A tyrosine on one of the target's helices sat at the center of this binding site, with the nanobody's CDR2 and CDR3 loops gathered around it. The target was the paraneoplastic antigen Ma-like C-terminal domain-containing protein from Paramuricea clavata, possibly just one domain of it.

Target sequence: MATSLPEFASFDAENRENIEIRWQRWFMRFENLLIALDIKDKKRKRALLLYYIGESTLNIFETLPETGTEDDYDEACQALNEHFKPRKNTSFEIFKFRKTNQLVDETLDQYHVRLAQKAKYCEFSNLDTEIKAQIELGTNSNGDIDATVRLCSVGDY

Starting nanobody: EVKLVESGGGLVQPGGSLRLSCAASGGSFRYSAMGWYRQTPGKQRDLVADILFDFYTNYGDSVKGRFTISRDNTKNTVYLQMNSLKPEDTAVYYCARKPPGDTSRSPEAYKYWGQGTQVTVSS

All structures and changes in binding here came from prediction, not measurement. Numbering runs sequentially along each chain rather than following an antibody scheme, which makes that tyrosine Y51. Each design was built from and compared with the best so far, called the reference.

## Design 1: P100H

P100H was predicted to reduce affinity. The CDR3 proline had rested against target G54, E55 and L58, whereas the histidine variant could not be placed reliably. A larger, more polar ring may have suited that patch poorly.

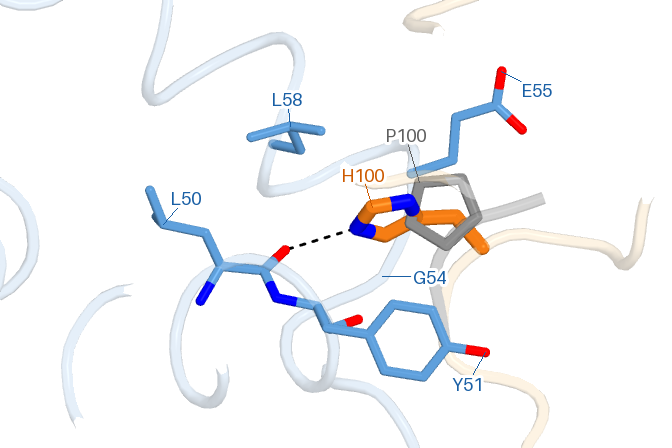
P100H near target G54, E55 and L58, with the old side chain gray, the new one orange and target residues blue. Dashes in these pictures mark polar contacts in a single prediction; a bond that most other predictions lack is treated as absent in the text.

## Design 2: L52F+Y56R+G101R+T103S

The binder bearing L52F+Y56R+G101R+T103S was predicted to engage the target far less tightly than the reference. Binder L52, G101 and T103 had all contacted target Y51, and binder Y56 had hydrogen-bonded to target R44. An arginine beside R44 could be repelled, but without a dependable structure no single edit could be blamed.

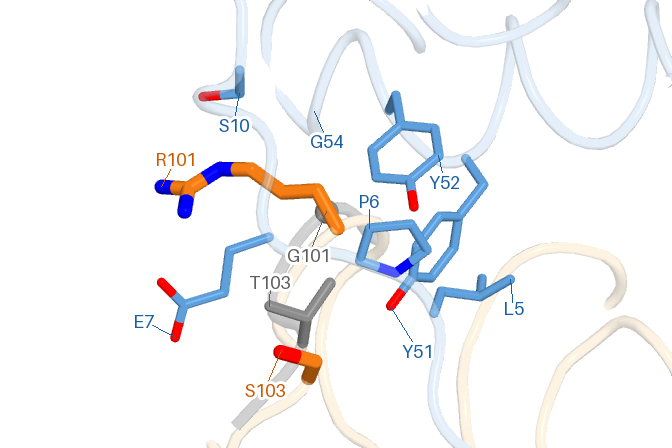
G101R and T103S near target E7, S10, Y51 and Y52.

## Design 3: S28T+L52M+F55Y+T103M

S28T+L52M+F55Y+T103M left the computed stability of the complex about unchanged. Every new side chain reached more of the target: T28 added E62, M52 added L5, Y55 added K43, and M103 added L5, E7 and Y52. Binder Y56 lost target A2. Wider contact brought no clear gain, and the edits were dropped.

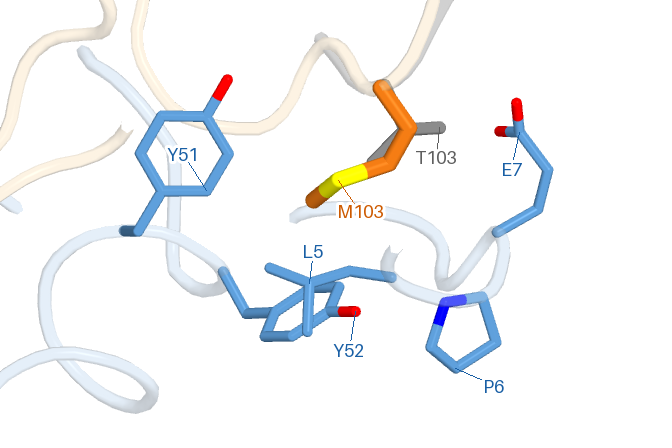
T103M near target L5, E7, Y51 and Y52.

## Design 4: Y31M+P100M+G101T+D102L

The Y31M+P100M+G101T+D102L variant was expected to bind much less strongly. Binder Y31 and P100 had both touched target L58, while G101 and D102 had made backbone hydrogen bonds with target Y51. Rewriting three consecutive CDR3 residues may have distorted the loop, though the modelled arrangement was too uncertain to tell.

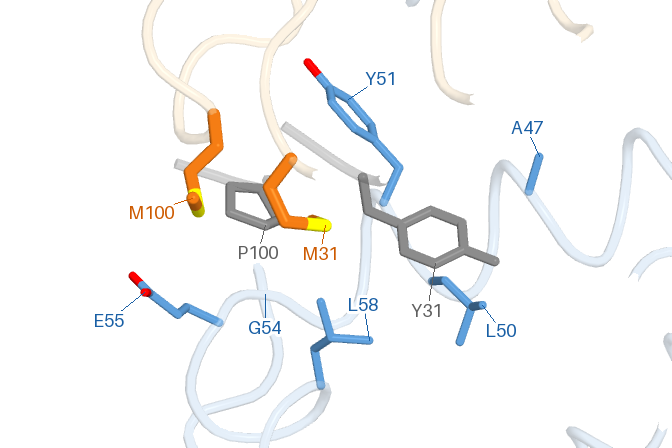
P100M and Y31M near target L50, Y51 and L58.

## Design 5: F53Y+Y56M+T103I+R105Q

The prediction for F53Y+Y56M+T103I+R105Q was reduced affinity. The edits changed the binder's contacts with target A47 and Y51 and replaced its hydrogen-bond partners for target R44 and S4. No trustworthy structure emerged to show which change mattered.

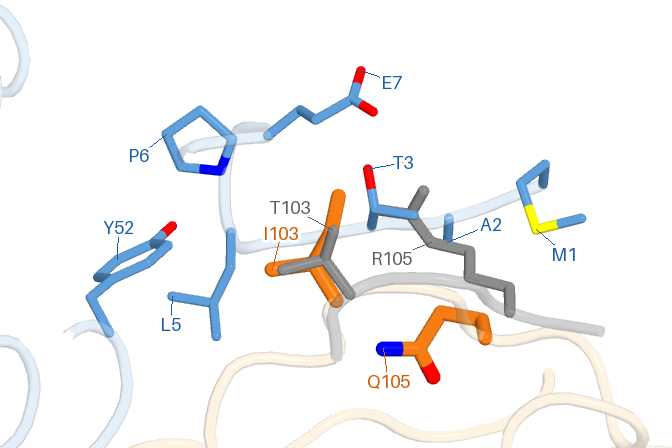
T103I and R105Q near target T3, L5, E7 and Y52.

## Design 6: F53G

With F53G, the modelled binder held the target less tightly than the reference. The CDR2 phenylalanine had covered target A47 and Y51, and the variant found no convincing placement. Glycine removes the ring and loosens the backbone, either of which could explain the loss.

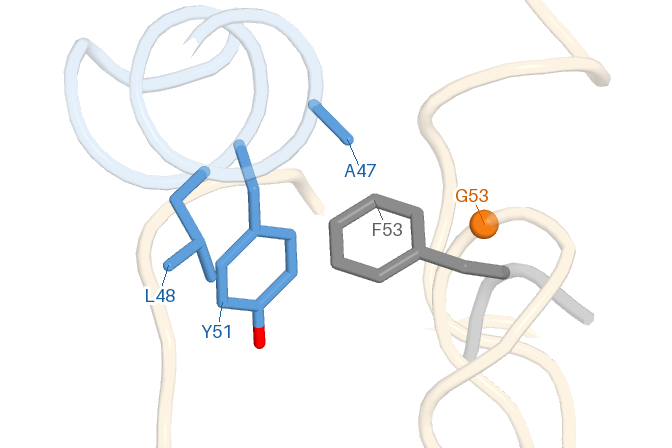
F53G near target A47, L48 and Y51.

## Design 7: A33V

A33V was predicted to stabilize the complex. The CDR1 alanine had made no consistent contact, but valine reached target Y51, plausibly filling a small hydrophobic gap beside the ring. The gain came even though binder F53 lost target Y51 and binder Y56 lost target A2. This design became the reference.

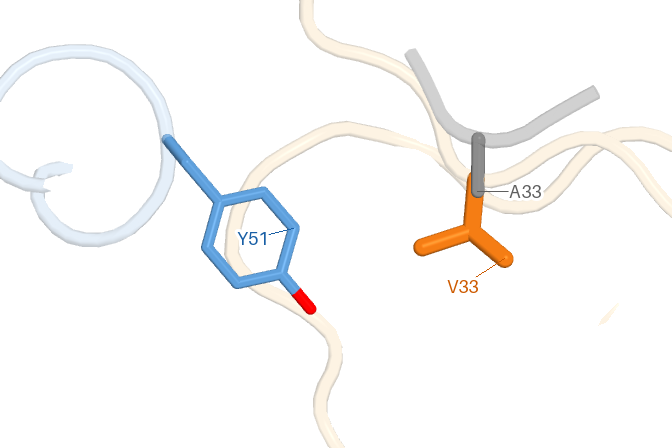
A33V beside target Y51.

## Design 8: S28F

The S28F variant was expected to bind more strongly. Serine in CDR1 had only grazed target L58, whereas phenylalanine lay across E55, L58, N59 and E62. A broad ring can cover both a leucine and the carbon stems of its polar neighbors, which may explain the gain. Binder Y31 and F53 also picked up target Y51, and binder R105 gained a backbone hydrogen bond to target E7. S28F joined A33V in the reference.

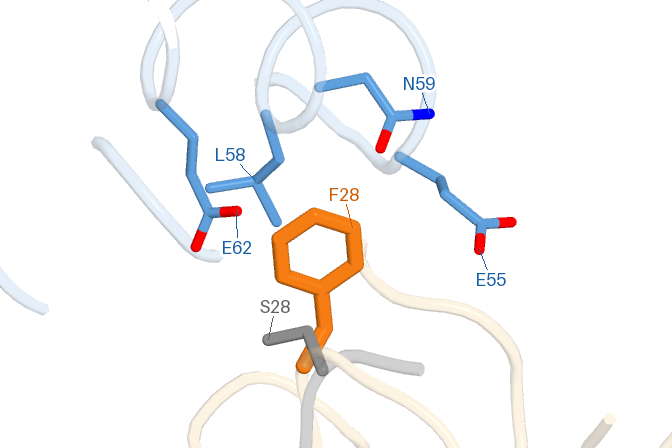
S28F near target E55, L58, N59 and E62.

## Design 9: Y31N+L52W+N58D+R105G

Y31N+L52W+N58D+R105G was predicted to reduce affinity sharply. Binder Y31 and L52 had flanked target Y51, while binder N58 and R105 had hydrogen-bonded to the target's N-terminal loop. Disturbing both regions may have been too much, but the variant's own contacts could not be established.

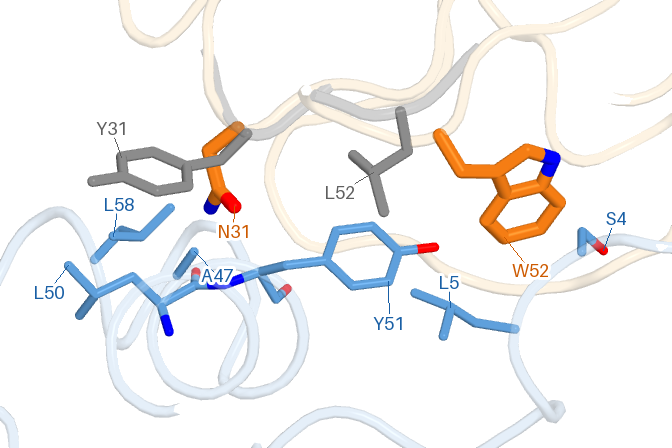
Y31N and L52W laid onto the earlier design's pose, near target L5, L50, Y51 and L58.

## Design 10: F28Y+Y56T+G101A+T103M

The binder carrying F28Y+Y56T+G101A+T103M had a far weaker predicted grip than the reference. Binder T103 had by now formed a hydrogen bond to the backbone of target F8, which methionine has no hydroxyl to reproduce. Alanine at 101 might also have strained the backbone pairing with target Y51. Without a reliable structure, both ideas remained guesses.

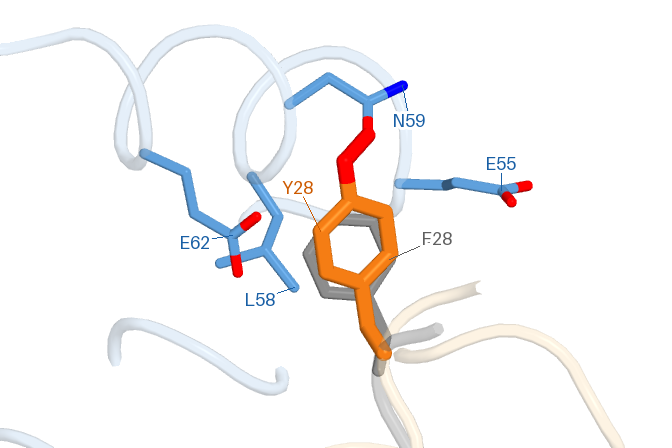
F28Y near target E55, L58, N59 and E62.

## Design 11: T57F

T57F made little difference to the computed stability of the complex. The CDR2 threonine had no lasting contact, and phenylalanine merely brushed target A2 and T3, probably burying too little surface to matter. The reference stayed as it was.

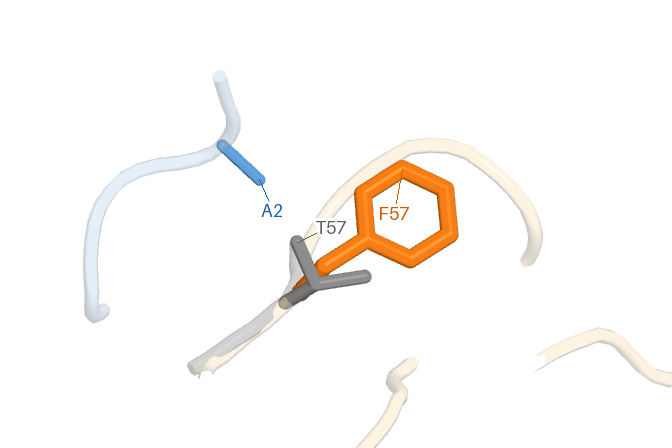
T57F near target A2.

## Design 12: F28S+F53I+G101H+S104Y

The F28S+F53I+G101H+S104Y variant was expected to bind far less strongly. It undid the helpful F28, removed the ring facing target A47 and Y51, and added bulk to CDR3. Its position on the target was unresolved, and these effects could not be separated.

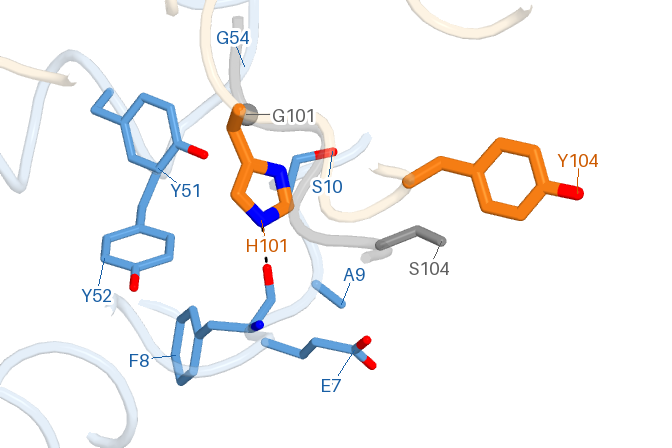
G101H and S104Y near target E7, F8, S10 and Y51.

## Design 13: R105K

R105K was roughly neutral for predicted affinity and was not kept. Lysine preserved the positive charge and the backbone hydrogen bond to target E7, and leaned on target M1 and E7, but lost arginine's bond to the target L5 backbone. Binder R30 also lost its salt bridge with target E70, and binder P100 left target L58. The gains and losses may have balanced.

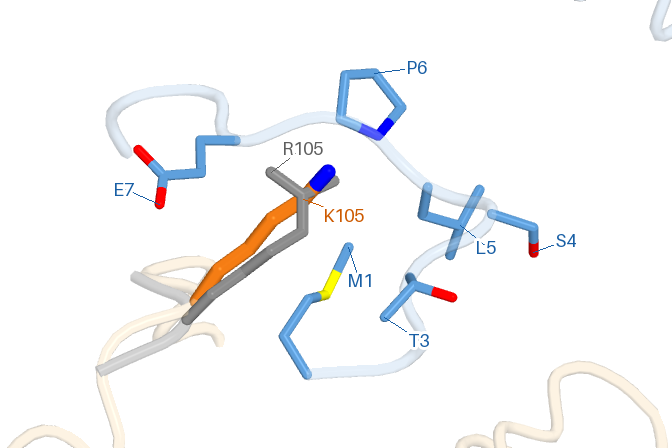
R105K near target M1, L5 and E7.

## Design 14: Y31I

The binder bearing Y31I was predicted to engage the target much less tightly than the reference. Isoleucine kept target L50 and L58 but no longer reached Y51. CDR3 also lost its contact with target E55 and its hydrogen bonds to the target F8 and L5 backbone, suggesting that the shorter side chain unsettled the wider interface in this setting.

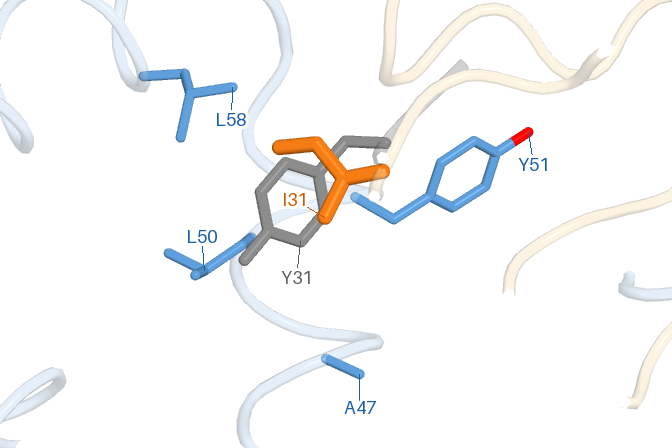
Y31I near target A47, L50, Y51 and L58.

## Design 15: P100I

P100I destabilized the modelled complex. Proline had touched target E55 and L58, while isoleucine kept only E55. Binder F55 gained target A47, but target Y51 lost both its contact with binder Y31 and its backbone pairing with binder G101. With these neighbors, proline's rigidity may have helped hold CDR3 in register.

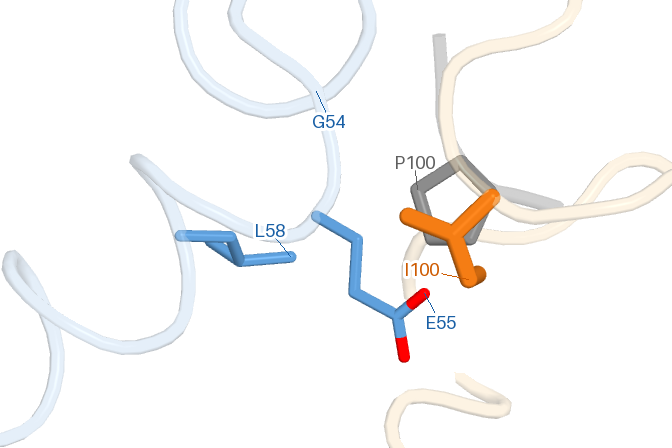
P100I near target G54, E55 and L58.

## Design 16: T103I

The T103I variant was expected to bind much more weakly. Isoleucine stayed against target Y51 and Y52, traded E7 for L5 and gained a backbone hydrogen bond to Y51. It lacked threonine's hydroxyl, however, and the bond to the target F8 backbone disappeared. That loss plausibly contributed, along with binder Y31 leaving target Y51, binder P100 leaving target E55 and binder R105 losing its bond to target E7.

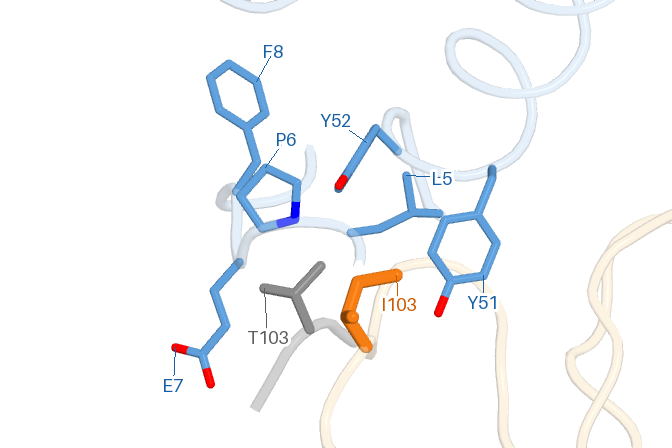
T103I near target L5, F8, Y51 and Y52.

## Design 17: Y31I+L52F+T57F+P100I

Y31I+L52F+T57F+P100I was predicted to enhance affinity and became the reference. The binder shifted on the target. Where L52 had touched only target Y51, F52 also met L5, A47 and L48, a hydrophobic cluster well suited to a ring. Binder I31 contacted target A47, L50 and L58, and binder I100 spanned target Y51, G54, E55 and L58. Binder F57 just skimmed target T3. Meanwhile, binder F53 swapped target Y51 for K43 and R44, and binder F28 gave up target E55 and N59.

Individually, Y31I and P100I had weakened predicted binding and T57F had done little. F52 may have favored a new seating in which both isoleucines fit, but L52F was never tried alone, so the credit belonged to the combination.

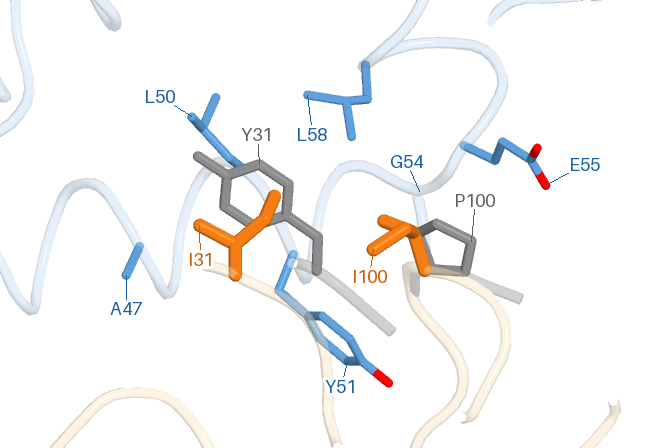
P100I and Y31I near target A47, L50, Y51, G54, E55 and L58.

## What this target wants

The best design carried S28F+Y31I+A33V+L52F+T57F+P100I. Its interface was modelled with confidence, and its predicted binding was far better than that of the starting nanobody.

Final sequence: EVKLVESGGGLVQPGGSLRLSCAASGGFFRISVMGWYRQTPGKQRDLVADIFFDFYFNYGDSVKGRFTISRDNTKNTVYLQMNSLKPEDTAVYYCARKPIGDTSRSPEAYKYWGQGTQVTVSS

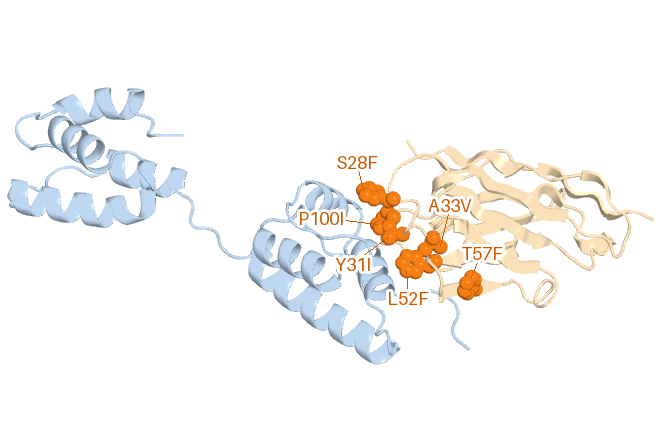
The final complex, with the target pale blue, the binder pale orange and side chains that differ from the start as orange spheres.

The predictions favored hydrophobic cover around target Y51 and along the helical surface from A47 to L58. The clearest individual gains were a small branched valine at binder position 33, against target Y51, and a phenylalanine at 28, over target L58 and E62. An aromatic F52 with aliphatic I31 and I100 was favored as part of a set. Binder F53 was better kept than cut to glycine, while position 57 tolerated a ring and position 105 tolerated lysine.

Polar contacts framed that core. Binder residues 99, 101 and 102 made backbone hydrogen bonds with target Y51, binder T103 bonded to the target F8 backbone, and binder R30 and D54 formed salt bridges with target E70 and R44, though neither of those charged positions was edited.

The predictions argued against histidine at binder position 100, isoleucine at 103, and isoleucine at 31 or 100 without the accompanying edits. They also favored leaving G101 alone: every design that replaced it fared far worse, although each carried other edits too.